# Designing a nanobody against a Lysobacter LprI-domain protein

The nanobody covers a largely hydrophobic surface of helices and neighboring loops, edged with charged residues, on a lysozyme inhibitor LprI N-terminal domain-containing protein from an unclassified Lysobacter. All structures and binding effects described here are computed, with none measured.

Target: MLLPILLAAATCGLPPDSNLDSVIAFGNSTSYPLGMKTCKQLFPEHSDAYDAALKEWKAANVDKVKAGRGIIAEEGRRTGVDTIGMIRDNQIWLDERLRAAPKEQQTNSCNQLLKEIRGDGDGDPASGSNG

Starting nanobody: QVQLVESGGGLVQAGDSLRLSCAASGRFSSLSAMGWFRQAPGKERERVASIYKFFGMTDYADSVKGRFTISRDNAKRTLYLQMNTLKPEDTAVYYCAANLVMFRRYWGQGTQVTVSS

This is the structural model for those sequences.
């Protein structure tokens, strides 16, 4: 079983620079589709909303995702770590925990993910998670 | 850039409660995971608790399950560790940590927790 990266010995290696927005966008481009796939399985009645939000997010972030992919892939080649695979595996681990979670937590988590993808929290990390 | 500043440590008696805070600045919304680590004198740093932005999942070391609770207040950009039923073996420097994208980890400077018999 793969542990989340905060819990495991992770390679440190990303350059400190202004490209962090692109790296974040790439991470989201891997995590958001996987999380939405899980949410569609749990709440198929919301599938159209999930698909529409993801489509809009992808369209708005094409350049950042492309740049971020390059940074993450290059770090993987330099270090010998499967950096892209680690992002995917971490999200799969989280999805498995969500599928085993109580229904209320599943509902809240999928609602929160949809809000995040849509940008309804407006830029700053604050808001939206406390109800 | 992310900066983490812990507070709330101190000297307490066994059985007491204590709440640690970690104020985060910078890219808080982009922190995919946050957690608390601790290091007792002469021992390796160990993970205590983690909370994940995605789905709000939490995870705890076995030694603290049922006694400690991690939580995250996004509005205040603050991570908390509520520590109940403290024992002398909980004595350590407690560190806040956060991952940006899983590969960039930031650490706070640490806050001392001392639990006397």
């Amino acid at each position: 079983m793969l542990l989340p990266i905060l819990l495991a010995a992770a390679t440190c290696g990303l350059p400190p620079d202004s490209n962090l927005d692109s790296v974040i966008a790439f991470g989201n481009s891997t995590s958001y589709p996987l999380g939405m796939k899980t949410c569609k399985q749990l709440f198929p009645e919301h599938s159209d909303a999930y698909d529409a939000a993801l489509k809009e997010w992808k369209a708005a972030n094409v350049d950042k995702v492309k740049a971020g992919r390059g940074i993450i892939a290059e770090e993987g080649r330099r270090t010998g770590v499967d950096t892209i695979g680690m992002i995917r595996d971490n999200q799969i681990w989280l999805d498995e925990r969500l599928r085993a979670a109580p229904k209320e937590q599943q509902t809240n988590s999928c609602n929160q993910l949809l809000k995040e993808i849509r940008g309804d929290g407006d830029g700053d990390p604050a808001s939206g998670s406390n109800g | 850039q992310v900066q983490l500043v812990e507070s709330g440590g101190g000297l307490v008696q066994a059985g007491d409660s204590l709440r640690l805070s970690c104020a985060a600045s910078g890219r808080f919304s982009s922190l995919s995971a946050m957690g608390w680590f601790r290091q007792a004198p002469g021992k390796e740093r160990e993970r205590v608790a983690s909370i994940y932005k995605f789905f709000g999942m939490t995870d705890y070391a076995d030694s603290v399950k049922g006694r400690f609770t991690i939580s995250r207040d996004n509005a205040k950009r603050t991570l908390y560790l509520q520590m109940n039923t403290l024992k002398p073996e909980d004595t350590a420097v407690y560190y806040c940590a956060a991952n940006l994208v899983m590969f960039r980890r930031y650490w706070g400077q640490g806050t001392q927790v001392t639990v006397s018999s």

Numbering is sequential along each chain, rather than by an antibody scheme. Every substitution is in the nanobody, and each candidate is built on and compared with the running best.

## The polar edge and the CDR3 contacts

K53R, in CDR2, is predicted to strengthen binding and becomes the running best. The lysine forms a salt bridge with target E116. Arginine keeps it and adds hydrogen bonds to target N28, Y32 and the Q112 backbone, probably because its broad guanidinium group can serve several partners at once.

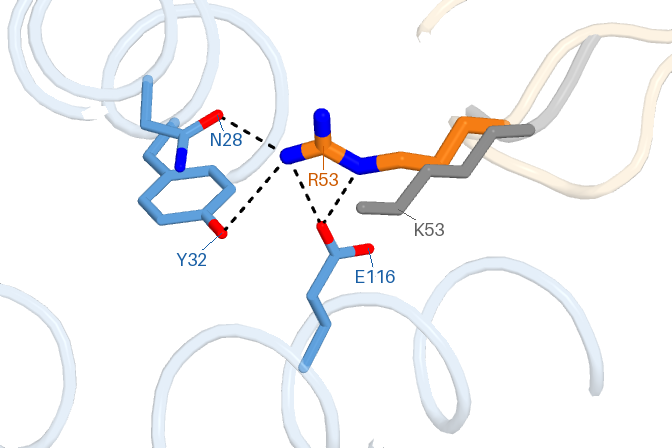
K53R beside target N28, Y32 and E116, with the old side chain gray, the new one orange and target residues blue. In every panel, a dashed line is a polar contact in that particular model; only those that persist from model to model count as bonds in the text.

With L100V in CDR3, predicted affinity falls. Leucine rests against target L20 and I24, and the shorter valine may not reach them, though the variant has no reliable pose to confirm this. L100 stays.

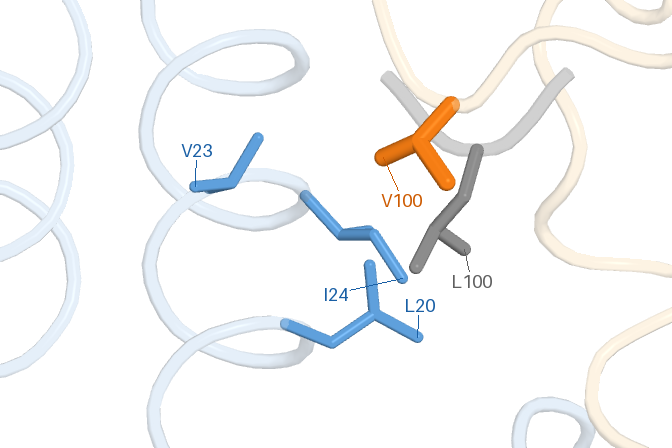
L100V with target L20, V23 and I24.

F103R, also in CDR3, is predicted to bind much more weakly and is dropped. The phenyl ring sits among target C12, I72, T83 and I87. The arginine variant cannot be placed with confidence, but burying a charge in such nonpolar surroundings is likely to be costly.

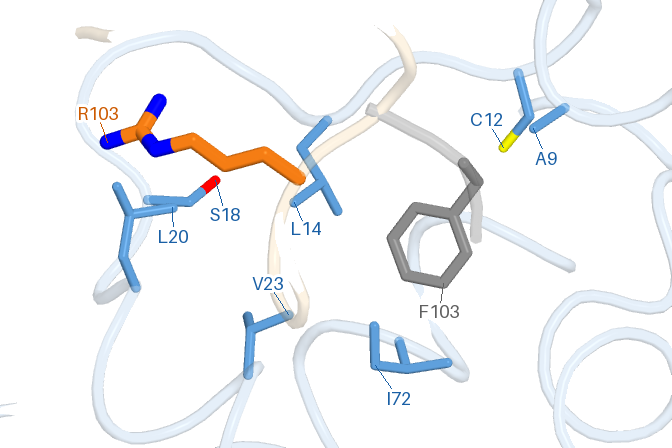
F103R laid onto the earlier design's pose, near target C12, L14 and I72.

Predicted affinity rises sharply with M102P, which is carried forward. Methionine touches target I5, I87 and N90, while proline touches M86, I87 and N90. So modest a change in contacts hardly explains the gain. Proline may instead stiffen CDR3 in a shape that suits the site.

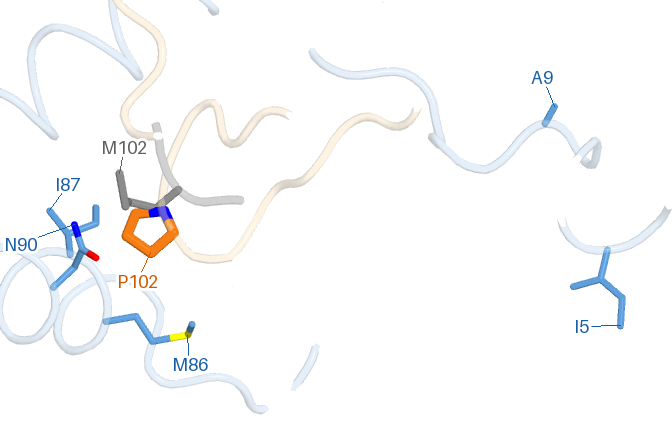
M102P with target I5, M86, I87 and N90.

## CDR2 and CDR1 against the target helices

F55G, in CDR2, is predicted to weaken binding greatly, so F55 stays. Phenylalanine lies against target L94, D95, L98, S109 and L113, and its backbone hydrogen-bonds to S109. Glycine only grazes target Q105 and S109, the pose moves, and neighboring binder F54 loses target S31 and L94. The ring appears to anchor the loop.

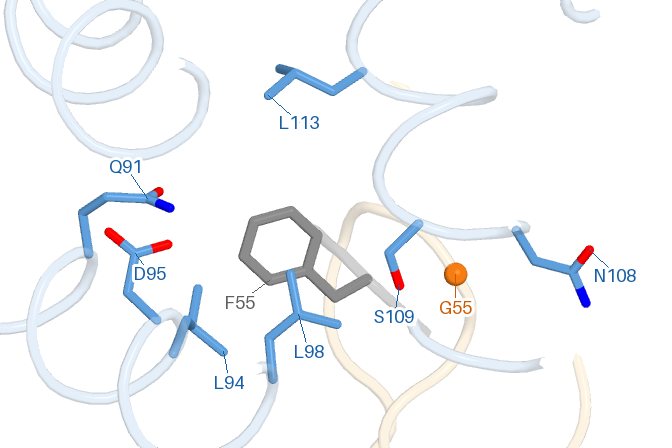
F55G with target L94, D95, L98, S109 and L113.

R27P/Y52V is far inferior by the score and is discarded. In CDR1, R27 lies along target L20 and I24 and pairs with D21, while Y52 in CDR2 covers target W93 and L94. The variant gives no dependable pose. Losing either the charge or the ring could matter, and this pair cannot separate them.

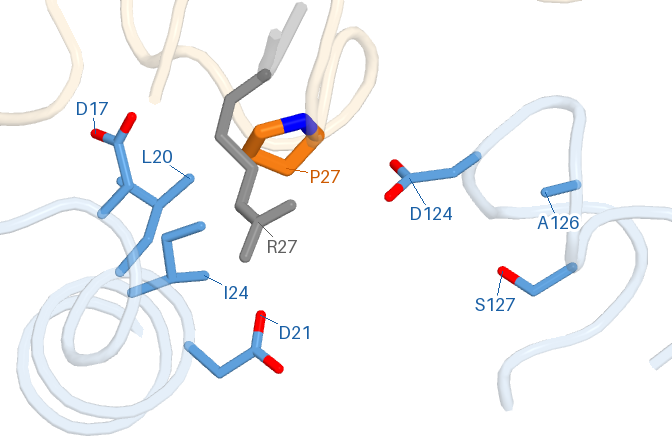
R27P, from R27P/Y52V, with target L20, D21 and I24.

R27N on its own sharply decreases predicted affinity, and arginine is retained. Asparagine loses the salt bridge to target D21 and scarcely reaches L20 and I24. The pose shifts too, breaking the hydrogen bond between binder S29 and target D124. This position seems to need both length and positive charge.

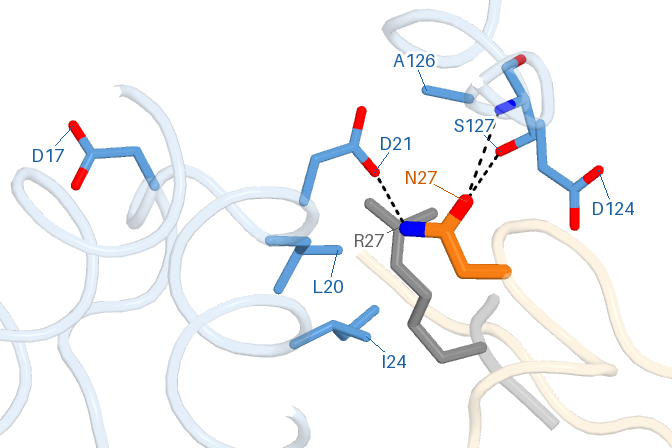
R27N with target L20, D21 and I24.

The CDR1 candidate S29A is predicted to bind more weakly and is set aside. Serine makes a backbone hydrogen bond with target D124, which alanine merely brushes. The salt bridge between binder D59 and target R97 also disappears. A small polar residue plausibly suits this acidic target loop better.

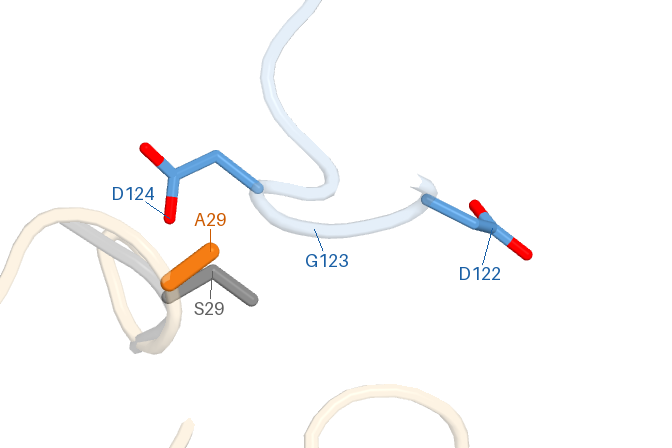
S29A with target D122, G123 and D124.

For R53N, predicted affinity falls steeply, so R53 remains. Arginine hydrogen-bonds to target N28 and pairs with E116, whereas asparagine makes only marginal contact with E116. The nanobody shifts, and its F54 loses target Y32 and L113. Taken with the lysine result, this suggests that a long cation matters here, with arginine the better fit.

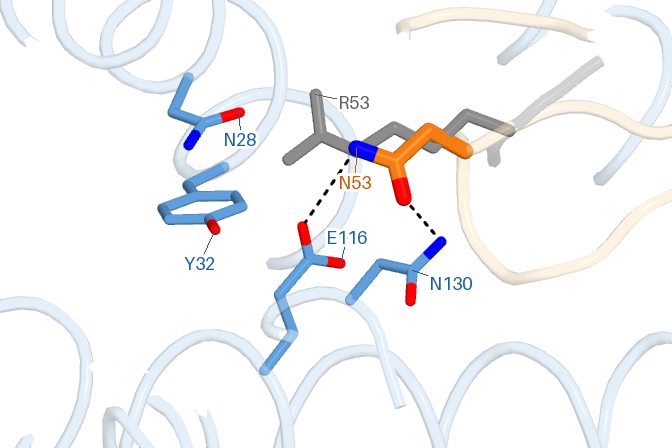
R53N with target N28, Y32 and E116.

## The hydrophobic patches under CDR2 and CDR3

M57I/R104S is superior by the score and becomes the running best. In CDR2, isoleucine keeps methionine's contacts with target L94 and R97 and trades L98 for W93. In CDR3, serine still touches target L14 but gives up arginine's salt bridge to E75.

As the pose adjusts, binder F103 gains target C12 and L14, while binder D59 loses its salt bridge to target R97. Better nonpolar packing may outweigh the lost charge pairs, but neither substitution can be credited alone.

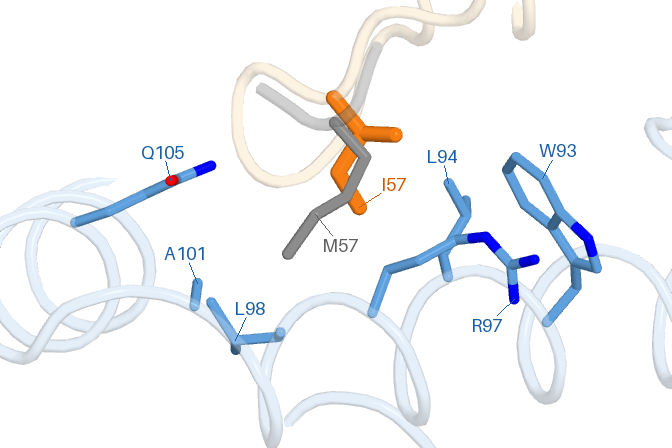
M57I, from M57I/R104S, with target W93, L94, R97 and L98.

The reversion P102M lowers predicted affinity, and proline stays. Methionine keeps target M86, I87 and N90 but misses I5, which proline now reaches. Proline leads in both backgrounds, consistent with a benefit from loop shape.

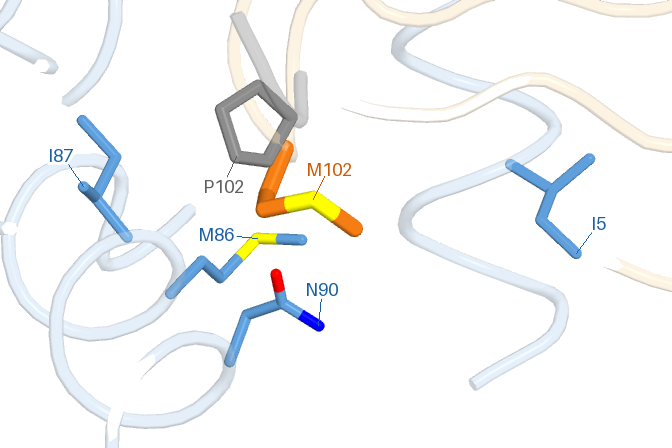
P102M with target I5, M86, I87 and N90.

F55S/F103N is predicted to bind far more weakly and is rejected. It removes both the ring against target L94, L98 and L113 and the ring among target L14, I72, M86 and I87. No trustworthy pose emerges. Small polar groups presumably fill neither patch, though their separate costs are unknown.

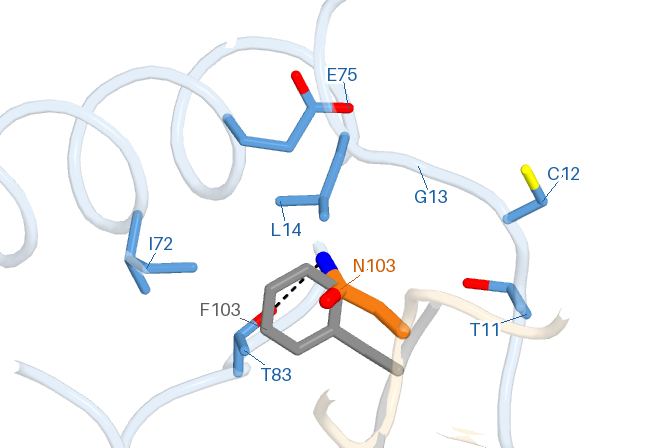
F103N, from F55S/F103N, with target C12, L14, I72 and T83.

With F54I/F55G in CDR2, predicted affinity decreases greatly, and the pair is dropped. F54 touches target S31, Y32, L94 and L113, of which isoleucine keeps only L113. Glycine preserves the backbone hydrogen bonds to target Q105 and S109 but none of F55's packing. Given its earlier result alone, F55G could account for much of the loss.

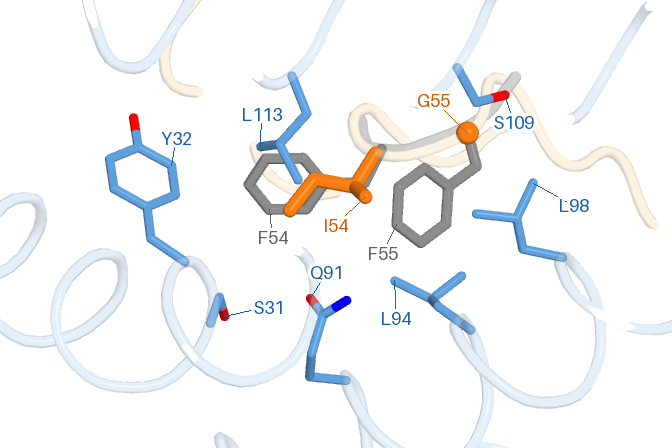
F54I/F55G with target S31, Y32, L94, L98 and L113.

D59N/F103M is much inferior by the score and is not kept. At position 59 in CDR2, both residues only skim target W93. Methionine at 103 retains target T83, M86 and I87 but loses C12, L14, I72 and the backbone hydrogen bond to C12. That hints that hydrophobicity without the ring's shape is insufficient, although removing D59's charge may contribute.

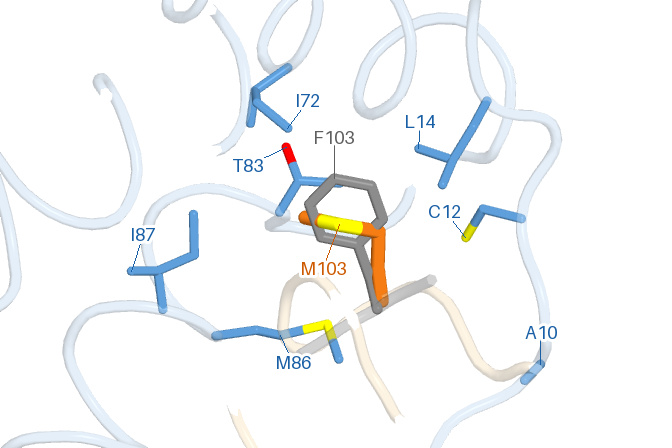
F103M, from D59N/F103M, with target C12, L14, I72, M86 and I87.

## CDR2 around target L94

F54I/G56R is predicted to bind more tightly and takes over as the running best. Isoleucine keeps target Y32 and L113 while releasing S31 and L94. Glycine at 56 barely meets target Q105, and arginine only lightly touches Q105 and Q112.

Nearby, binder F55 gains target G35 and C39 but loses its hydrogen bond to Q105, and binder R53 settles against target E116. The benefit may come from this repacking and cannot be assigned to either substitution. Evidently F54I can be accommodated in a loop that retains F55.

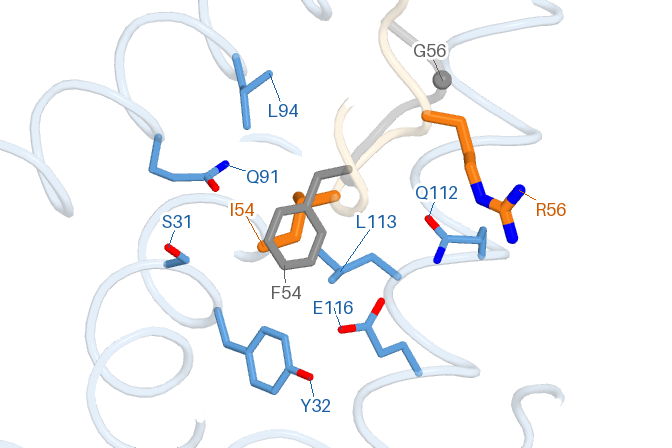
F54I/G56R with target Y32, L94, Q112, L113 and E116.

Y52N is predicted to weaken binding, so tyrosine stays. Its ring spans target L6, W93 and L94, whereas asparagine reaches only L94. Binder R53 also loses its hydrogen bond to target N28, and new contacts from binder I54 and R56 apparently do not compensate.

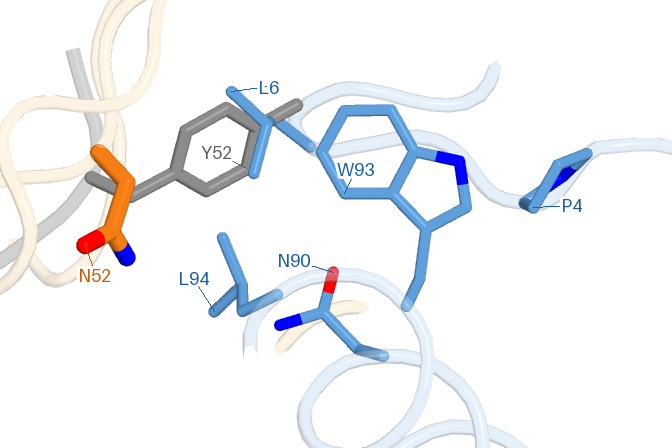
Y52N with target L6, W93 and L94.

## What this target wants from a binder

The best design overall carries K53R/F54I/G56R/M57I/M102P/R104S. It has a confidently modelled interface and is predicted to bind much more tightly than the starting nanobody.

Its sequence: QVQLVESGGGLVQAGDSLRLSCAASGRFSSLSAMGWFRQAPGKERERVASIYRIFRITDYADSVKGRFTISRDNAKRTLYLQMNTLKPEDTAVYYCAANLVPFSRYWGQGTQVTVSS

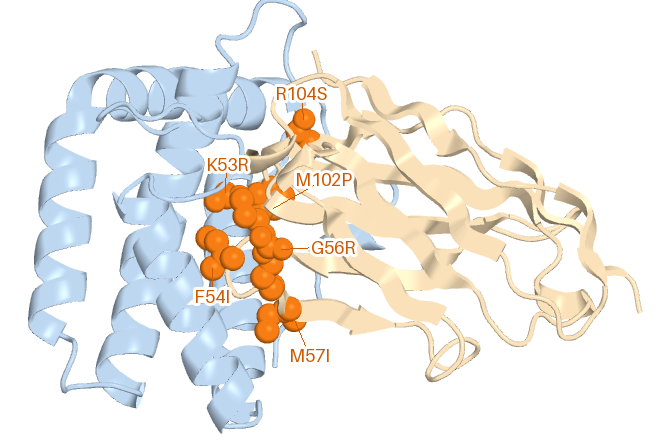
The whole final complex, with the target pale blue, the binder pale orange and side chains that differ from the start as orange spheres.

The predictions favor phenylalanine at binder 55, against target L94, L98 and L113, and at binder 103, among target C12, L14, I72, M86 and I87. Around these anchors they favor tyrosine at 52 over target L6 and W93, leucine at 100 against target L20 and I24, and proline at 102.

At the polar edges, they prefer arginine at binder 27 and 53, reaching target D21 and E116 respectively, and serine at 29 beside the acidic loop. I54/R56 and I57/S104 are supported only as pairs.

The changes to avoid, by these predictions, are stripping the aromatic anchors, putting charge into the hollow around binder F103, and shortening the side chains at binder 27, 52, 53 or 100.